# A nanobody against a Flavobacteriales HIRAN domain-containing protein

The starting design is a nanobody (VHH) that sits against a short helix and neighbouring loops and strands of its target, a HIRAN domain-containing protein from Flavobacteriales. It uses its framework as well as all three CDR loops.

Target sequence, possibly one domain of the protein: MRKYNLYNPINQPISQPLPKLGILTHVEELTRYDLIYVAHKMQNGVELSLKRDESRSWDENALAIHYKGFKIGYVSKRTSEMVRKLLDKGKEIKATVKSLSKNKFLPTQEMDIQIYVM

Starting design: QVQLVESGGGLVQAGGSLRLSCAASGSTSSIAANGWYRQAPGKERELVAAIIIESGYTYYADSVKGRFTISRDNAKNTVYLQMNSLKPEDTAVYYCAAYDSAIDTKYWGQGTQVTVSS

Predicted complex (target, then binder):
């Protein structure tokens, strides 16, 4: 499992509270859903929504990532556990595209997002 | 408006083949991509295969690579899914989708059942 649990990739410990700059994390299952339709619109700063997804019986904390009506993946299990606790406490959470990469088979194969506590 | 009609589903034994068709009608000039999705009972709808019309790029879920082939007849506005070497875990309702790039929306067919018996 890929780990992107560096709020500040320079020196901050992994266990620190979420700052306003938020958590940088990798999008899981990026190509499995609707990204192929909207990949051309994805760039740094694009706003995403995180939605609770109660349909996953194996992951009660699942957070699906959407761009408008297009599901583009999930927050990692570890990160979603942390973020769900904040959401359950009533914190306002926002997410944006941070970076993208591509491979020779698809326009976008990897995406990192930044999750902010407001 | 775009209407999508799937056909070709049915009951087949493991190792067998089926070919799904999805005919599009209506205002199809802005359709930029097609996808086949599937949903098994108790599971989320997932993308199985997709094709970008202009570029010809295709996507396949890992679980179907080498067994399924998506193709499109542009003159007929029809997308196909050739399903070979079918397994019981391929049992699902299969849905055709069309992406309209002018309004950033997806159209869905009503679905066709595929049942693979062992």
């Amino acid at each position: 499992m890929r780990k992107y649990n560096l709020y500040n990739p320079i020196n901050q410990p992994i266990s620190q509270p979420l700052p306003k700059l938020g958590i940088l994390t990798h999008v899981e299952e990026l190509t499995r859903y609707d990204l192929i339709y909207v990949a051309h619109k994805m760039q740094n700063g694009v706003e995403l929504s995180l939605k609770r997804d109660e349909s996953r019986s194996w992951d009660e904390n699942a957070l699906a990532i959407h761009y408008k009506g297009f599901k583009i993946g999930y927050v990692s299990k570890r990160t979603s556990e942390m973020v769900r606790k904040l959401l359950d406490k009533g914190k306002e959470i926002k997410a944006t595209v941070k970076s993208l990469s591509k491979n020779k088979f698809l326009p976008t194969q990897e995406m990192d997002i930044q999750i902010y506590v407001m | 408006q775009v209407q999508l009609v799937e056909s070709g589903g049915g009951l087949v034994q493991a190792g067998g083949s089926l070919r799904l068709s999805c005919a599009a009608s209506g205002s199809t000039s802005s359709i930029a991509a097609n996808g086949w999705y599937r949903q098994a009972p108790g599971k989320e709808r997932e993308l199985v295969a997709a094709i970008i019309i202009e570029s010809g790029y295709t996507y396949y879920a890992d679980s179907v690579k080498g067994r399924f082939t998506i193709s499109r007849d542009n003159a007929k506005n029809t997308v196909y899914l050739q399903m070979n070497s079918l397994k019981p875990e391929d049992t699902a309702v299969y849905y055709c989708a069309a992406y309209d790039s002018a309004i950033d929306t997806k159209y869905w067919g009503q679905g066709t059942q595929v049942t693979v018996s062992s």

Numbering runs sequentially along each chain, with no antibody scheme. Both chains have a Y37. The target's Y37 is surrounded by binder A33, Y37, Y99 and K106, while target I36 meets A50 and Y59 of CDR2. In CDR3, D104 forms a salt bridge with target K41 and lies against target F70. Framework residues E44 and E46 pair with target R56 and R32, respectively.

All structures and changes in binding described here come from computation, and none has been measured experimentally. Each variant makes its replacements in the template, the best binder so far.

## The CDR loops around the target helix

What happens with Y59N and D104F?

Prediction: Predicted affinity falls. In the template, binder Y59 hydrogen-bonds to the backbone of target T31 and touches target T31, I36 and L106, while binder D104 pairs with target K41. The variant cannot be placed reliably, but losing the ring, the charge or both is a plausible cost.

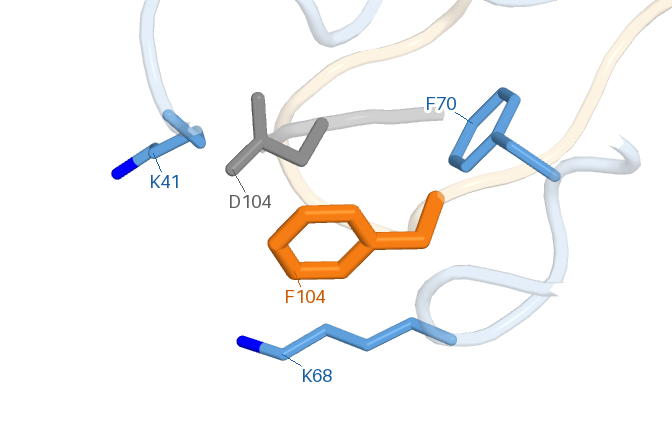
D104F beside target K41, K68 and F70, with the old side chain gray, the new one orange and target residues blue. The close-ups each come from a single predicted structure, whose polar contacts are dashed; the description keeps to bonds found in a majority of the models.

How does the design respond to S29F and A32G?

Prediction: Its predicted affinity falls. Neither CDR1 residue has a consistent target partner in the template, and the variant's position is uncertain, so the contacts do not explain this result.

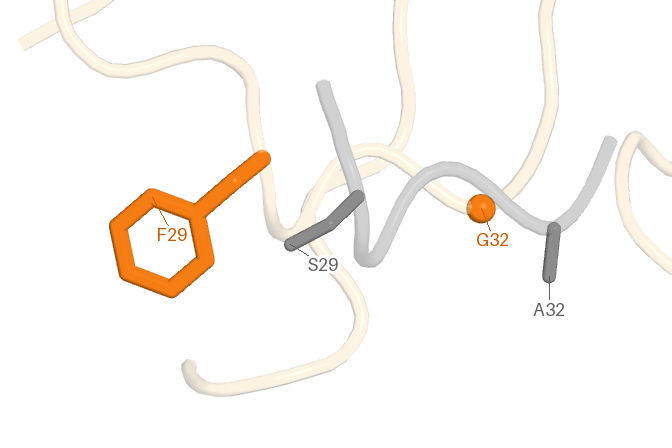
S29F and A32G, with no target residue near enough to draw.

What do A50L and T105Y do?

Prediction: Predicted affinity falls sharply. Binder A50 already rests against target I36, whereas binder T105 only grazes target F70. Both replacements add bulk, and no dependable complex emerges. Leucine may crowd the helix, though the tyrosine could also contribute.

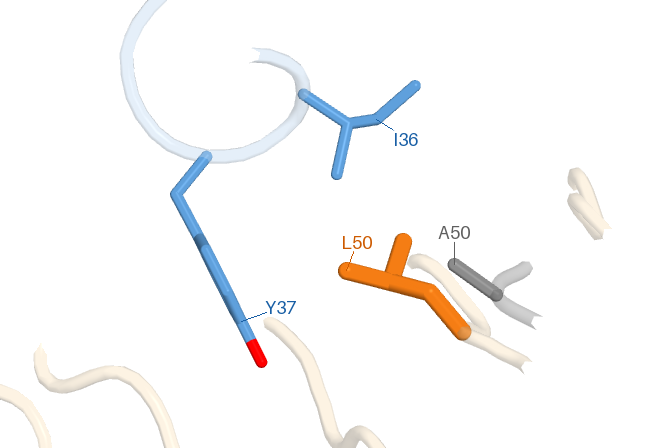
A50L next to target I36 and Y37.

What follows from Y59Q with D104S?

Prediction: The result is a fall in predicted affinity. Glutamine replaces the ring lying against target T31, I36 and L106, and serine has no charge to offer target K41. The new contacts are uncertain, but neutral polar groups seem a poor substitute at one or both sites.

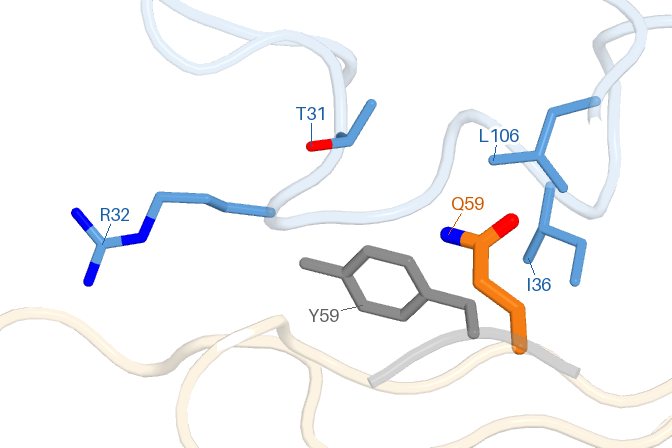
Y59Q among target T31, R32, I36 and L106.

## CDR3 and the CDR2 edge

How do A97L and D104E fare?

Prediction: Predicted affinity rises, and this variant becomes the template. In CDR3, A97 hardly reaches target Y37, but leucine settles against it. Glutamate, one carbon longer than aspartate, gives up the contact with target F70 and pairs with both target K41 and K68. Binder Y37 and K106 gain hydrogen bonds to the backbones of target Y33 and G69, respectively, although K106 leaves target Y37. Either replacement could account for the gain.

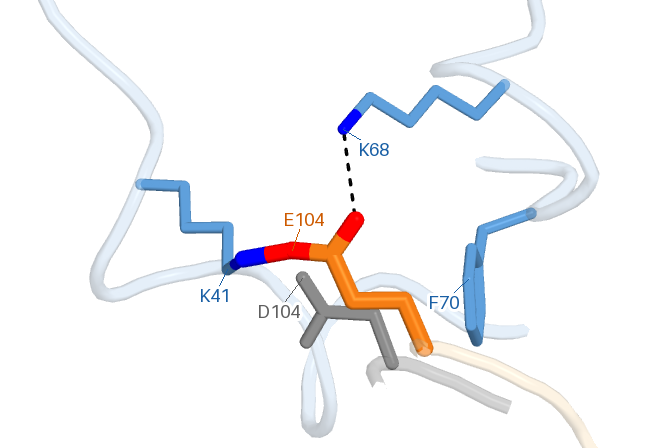
D104E with target K41, K68 and F70.

What is the effect of Y57K and E104K?

Prediction: Predicted affinity falls steeply. In the template, Y57 of CDR2 lies against target I36 and F105, and binder E104 bridges target K41 and K68. The variant has no trustworthy placement. A lysine facing those lysines would probably be repelled, and another would be a poor match for the hydrophobic patch.

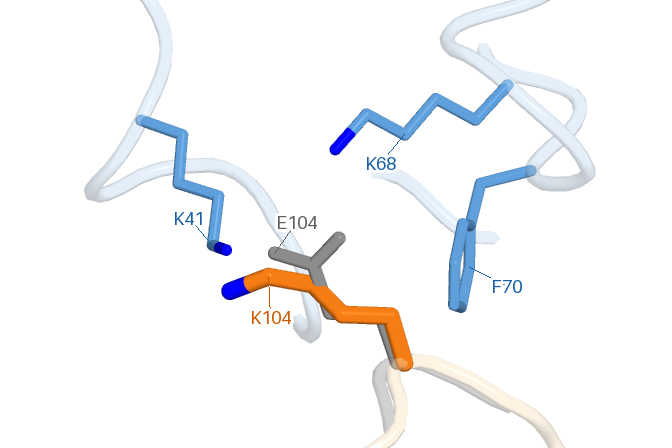
E104K, laid onto the template's pose, near target K41, K68 and F70.

What happens when N34L accompanies Y57L?

Prediction: Predicted affinity falls. Binder N34 brushes target Y37, whereas L34 finds no lasting partner. Binder L57 loses target I36 and only skims F105, suggesting that leucine covers this patch less well than a broad ring.

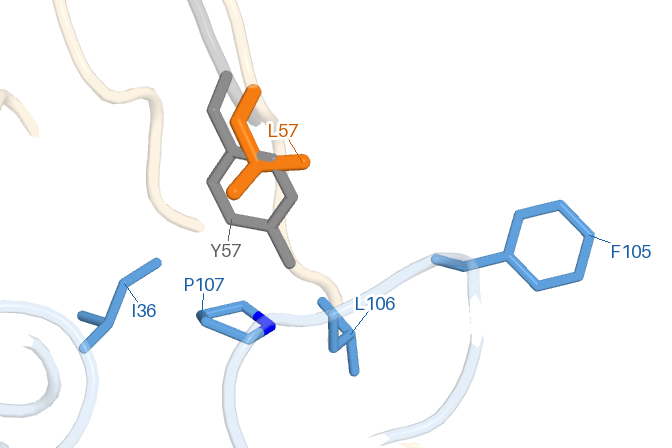
Y57L beside target I36, F105, L106 and P107.

How does the template respond to L97F and T105S?

Prediction: There is a large fall in predicted affinity. Binder L97 fits against target Y37, while binder T105 has little contact with target F70. The variant's position is unresolved, but a rigid phenylalanine may be too large for the space that leucine fills.

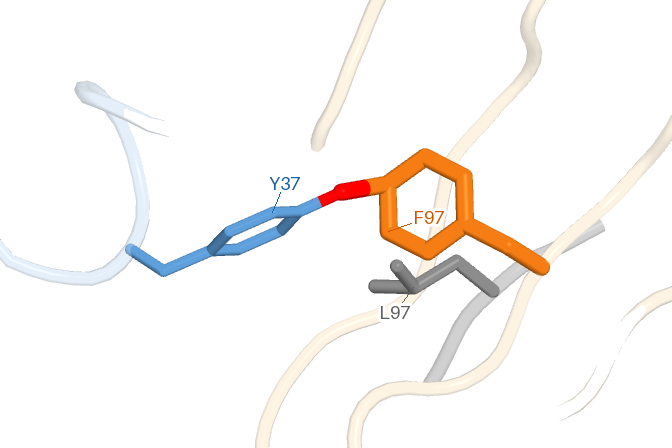
L97F next to target Y37.

What does L97F do together with Y99K?

Prediction: Predicted affinity falls a long way. Binder F97 still meets target Y37, and binder K99 keeps the tyrosine's partners, target Y37 and F70, while adding a hydrogen bond to the backbone of target G69. However, the nanobody sits differently, so keeping the same partners need not mean keeping the same fit.

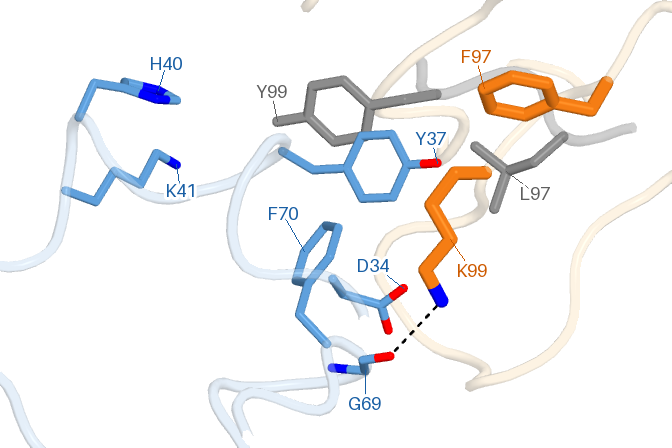
Y99K and L97F with target residues including Y37, G69 and F70.

What comes of Y57L and Y59H?

Prediction: With this pair, predicted affinity falls. Binder L57 retains target F105 but loses I36. Binder H59 touches I36 instead of target T31, giving up the tyrosine's backbone hydrogen bond. The smaller side chains may cover this edge less completely.

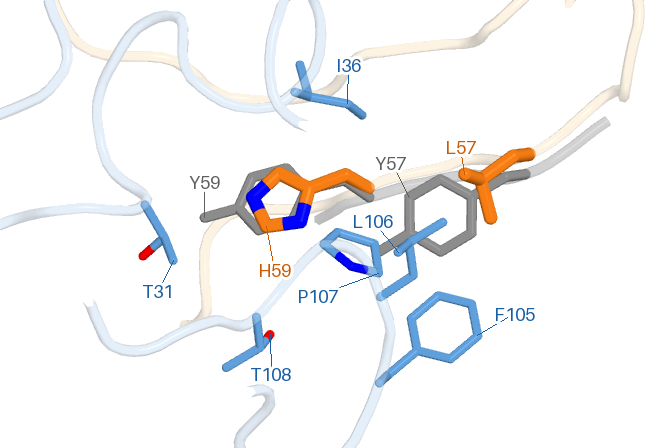
Y59H and Y57L near target T31, I36, F105 and L106.

## Positions facing target I36, Y37 and K41

What happens with A50G and E104D?

Prediction: Predicted affinity rises, and both replacements pass into the template. Without its methyl group, binder position 50 only grazes target I36. The restored aspartate keeps the salt bridge to target K41, loses that to K68 and regains contact with F70. Glycine may give the helix useful room, but its effect cannot be separated from the aspartate's.

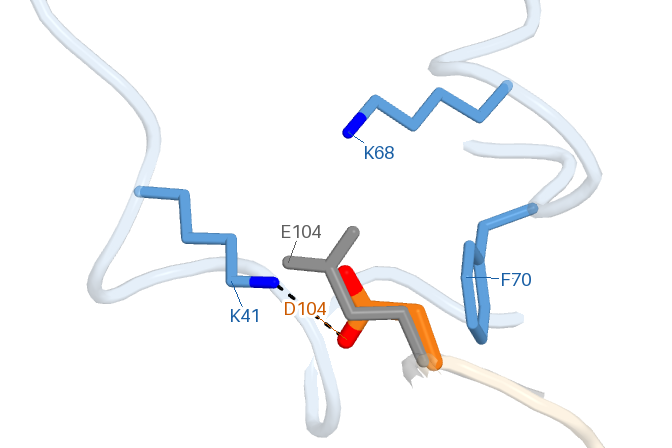
E104D beside target K41, K68 and F70.

How do G50T and Y59W fare?

Prediction: Predicted affinity falls sharply. Binder T50 makes fuller contact with target I36 than glycine does and hydrogen-bonds to target Y37. Binder W59 trades target T31 for I36, while binder I52 loses its hold on I36. The added bulk may displace existing contacts even as it creates new ones.

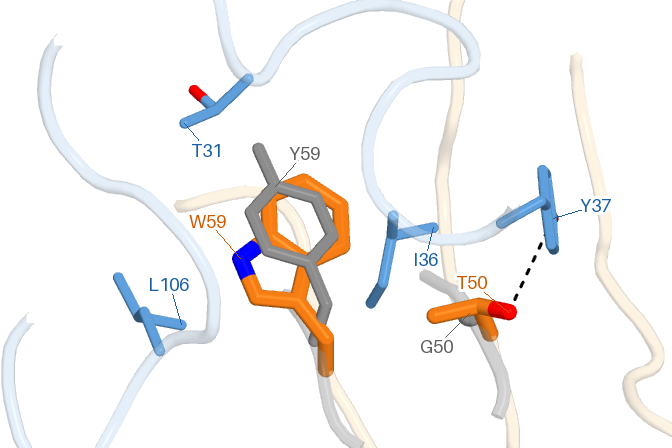
Y59W and G50T among target T31, I36, Y37 and L106.

What is the effect of L97P and D104Q?

Prediction: A steep fall in predicted affinity follows. Proline scarcely reaches target Y37, and glutamine exchanges the target K41 salt bridge and F70 contact for a hydrogen bond to target K68. Binder A33 and L47 gain contact with target I36, but hydrogen bonds vanish between the two Y37 residues and between binder K106 and target G69. Lost packing, lost charge and backbone strain from proline are all possible causes.

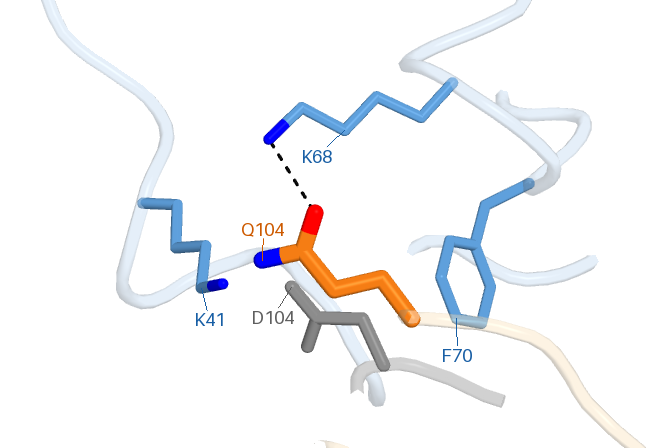
D104Q with target K41, K68 and F70.

What do A33G and Y99K do?

Prediction: Predicted affinity falls heavily. In the template, binder A33 and Y99 both touch target Y37, and Y99 also meets target F70. The variant cannot be positioned with confidence. Lysine may be a poor replacement for a ring with these aromatic neighbours.

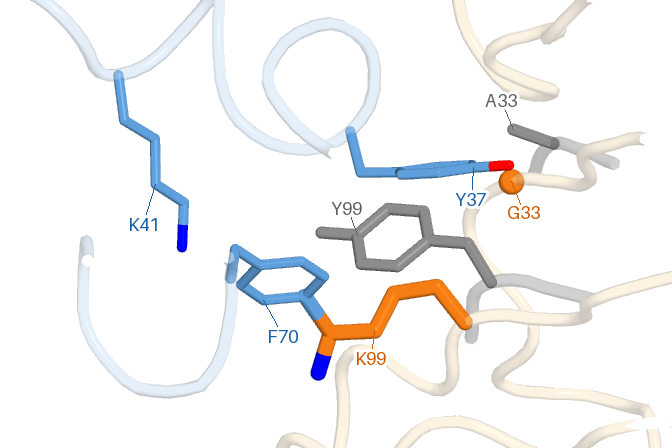
Y99K and A33G near target Y37, K41 and F70.

What do A33G and Y59F do?

Prediction: Predicted affinity rises, making this the new template. Binder F59 stays against target T31 without the tyrosine's hydrogen bond. Binder G33 has little contact with target Y37, which now hydrogen-bonds to the backbone of binder N34 and G35 instead of to binder Y37. The binder's Y37 also gains packing against target Y33. Removing the methyl group may let the target tyrosine approach CDR1. The result also points to Y99K as the likelier problem in the previous variant.

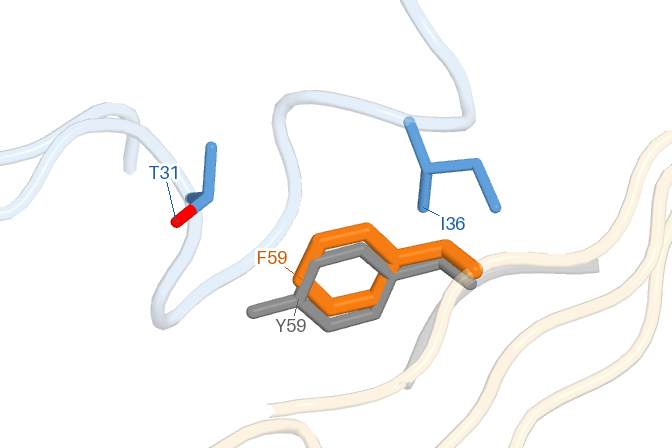
Y59F beside target T31 and I36.

## Target F70 and the helix face

How does the design respond to I103R and T105L?

Prediction: Predicted affinity is about unchanged, and the template is kept. Neither isoleucine nor arginine at binder position 103 engages the target consistently, and leucine at 105 brushes target F70 just as threonine does. Both positions appear peripheral.

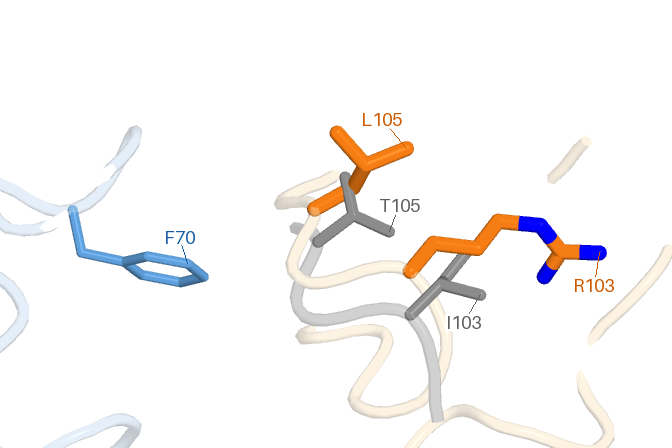
T105L and I103R with target F70.

What follows from Y99F with D104Y?

Prediction: Predicted affinity falls greatly. Binder F99 preserves the contacts with target Y37 and F70. Binder Y104 lies against target V38, K41 and F70 but cannot form aspartate's salt bridge. The missing charge is the likelier cause, although Y99F is not tested alone.

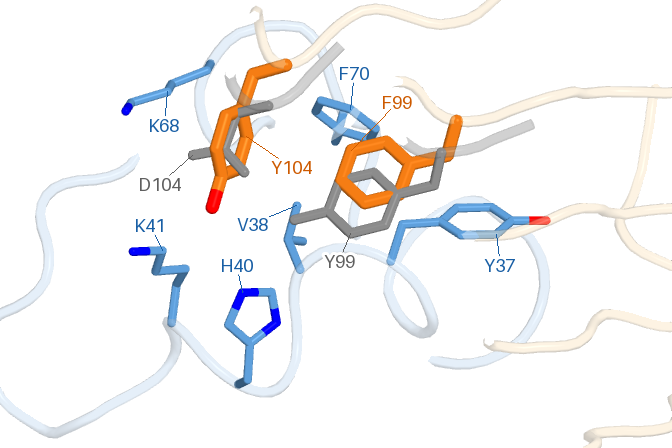
D104Y and Y99F with target residues including Y37, V38, K41 and F70.

What comes of N34F and G50M?

Prediction: The fall in predicted affinity is large. Binder N34 bonds to target Y37 through its backbone, and binder G50 lightly touches target I36 and Y37. No reliable arrangement emerges for the variant, but bulky side chains could obstruct this close approach to the helix.

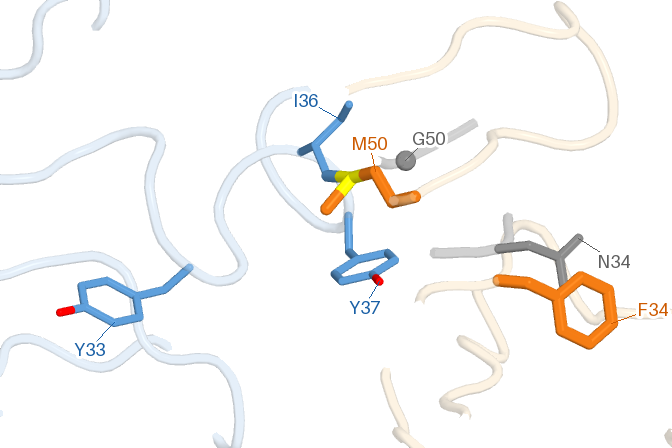
G50M and N34F near target Y33, I36 and Y37.

## The whole interface

The best design is the template formed by adding A33G and Y59F. It differs from the start by A33G, A50G, Y59F and A97L, with position 104 back to aspartate. Its predicted affinity is far above the starting design's, and its interface is modelled with confidence.

Final design: QVQLVESGGGLVQAGGSLRLSCAASGSTSSIAGNGWYRQAPGKERELVAGIIIESGYTFYADSVKGRFTISRDNAKNTVYLQMNSLKPEDTAVYYCLAYDSAIDTKYWGQGTQVTVSS

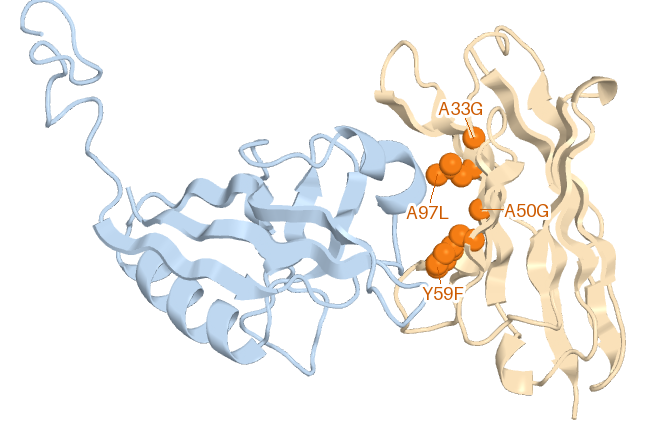
The final complex, with the target pale blue, the binder pale orange and side chains that differ from the start as orange spheres.

The predictions favor a binder that surrounds target Y37 while leaving room for its helix. That means glycine at binder positions 33 and 50, a medium-sized hydrophobic leucine at 97, and an aromatic ring at 99 that also meets target F70. They favor an acidic side chain at binder position 104, opposite target K41, and rings at 57 and 59 against target I36 and T31, with the hydroxyl at 59 dispensable. Because the replacements come in pairs, these individual preferences remain inferences.

Binder Y37, E44, E46, L47, I52 and K106 also carry the modelled interface, supplying salt bridges to target R32, D34 and R56, hydrogen bonds and nonpolar contact, though no variant tests alternatives to them. The predictions argue against bulk at binder position 50, phenylalanine or proline at 97, lysine at 99, nonaromatic residues at 57, smaller polar residues or tryptophan at 59, and a neutral or positive side chain at 104.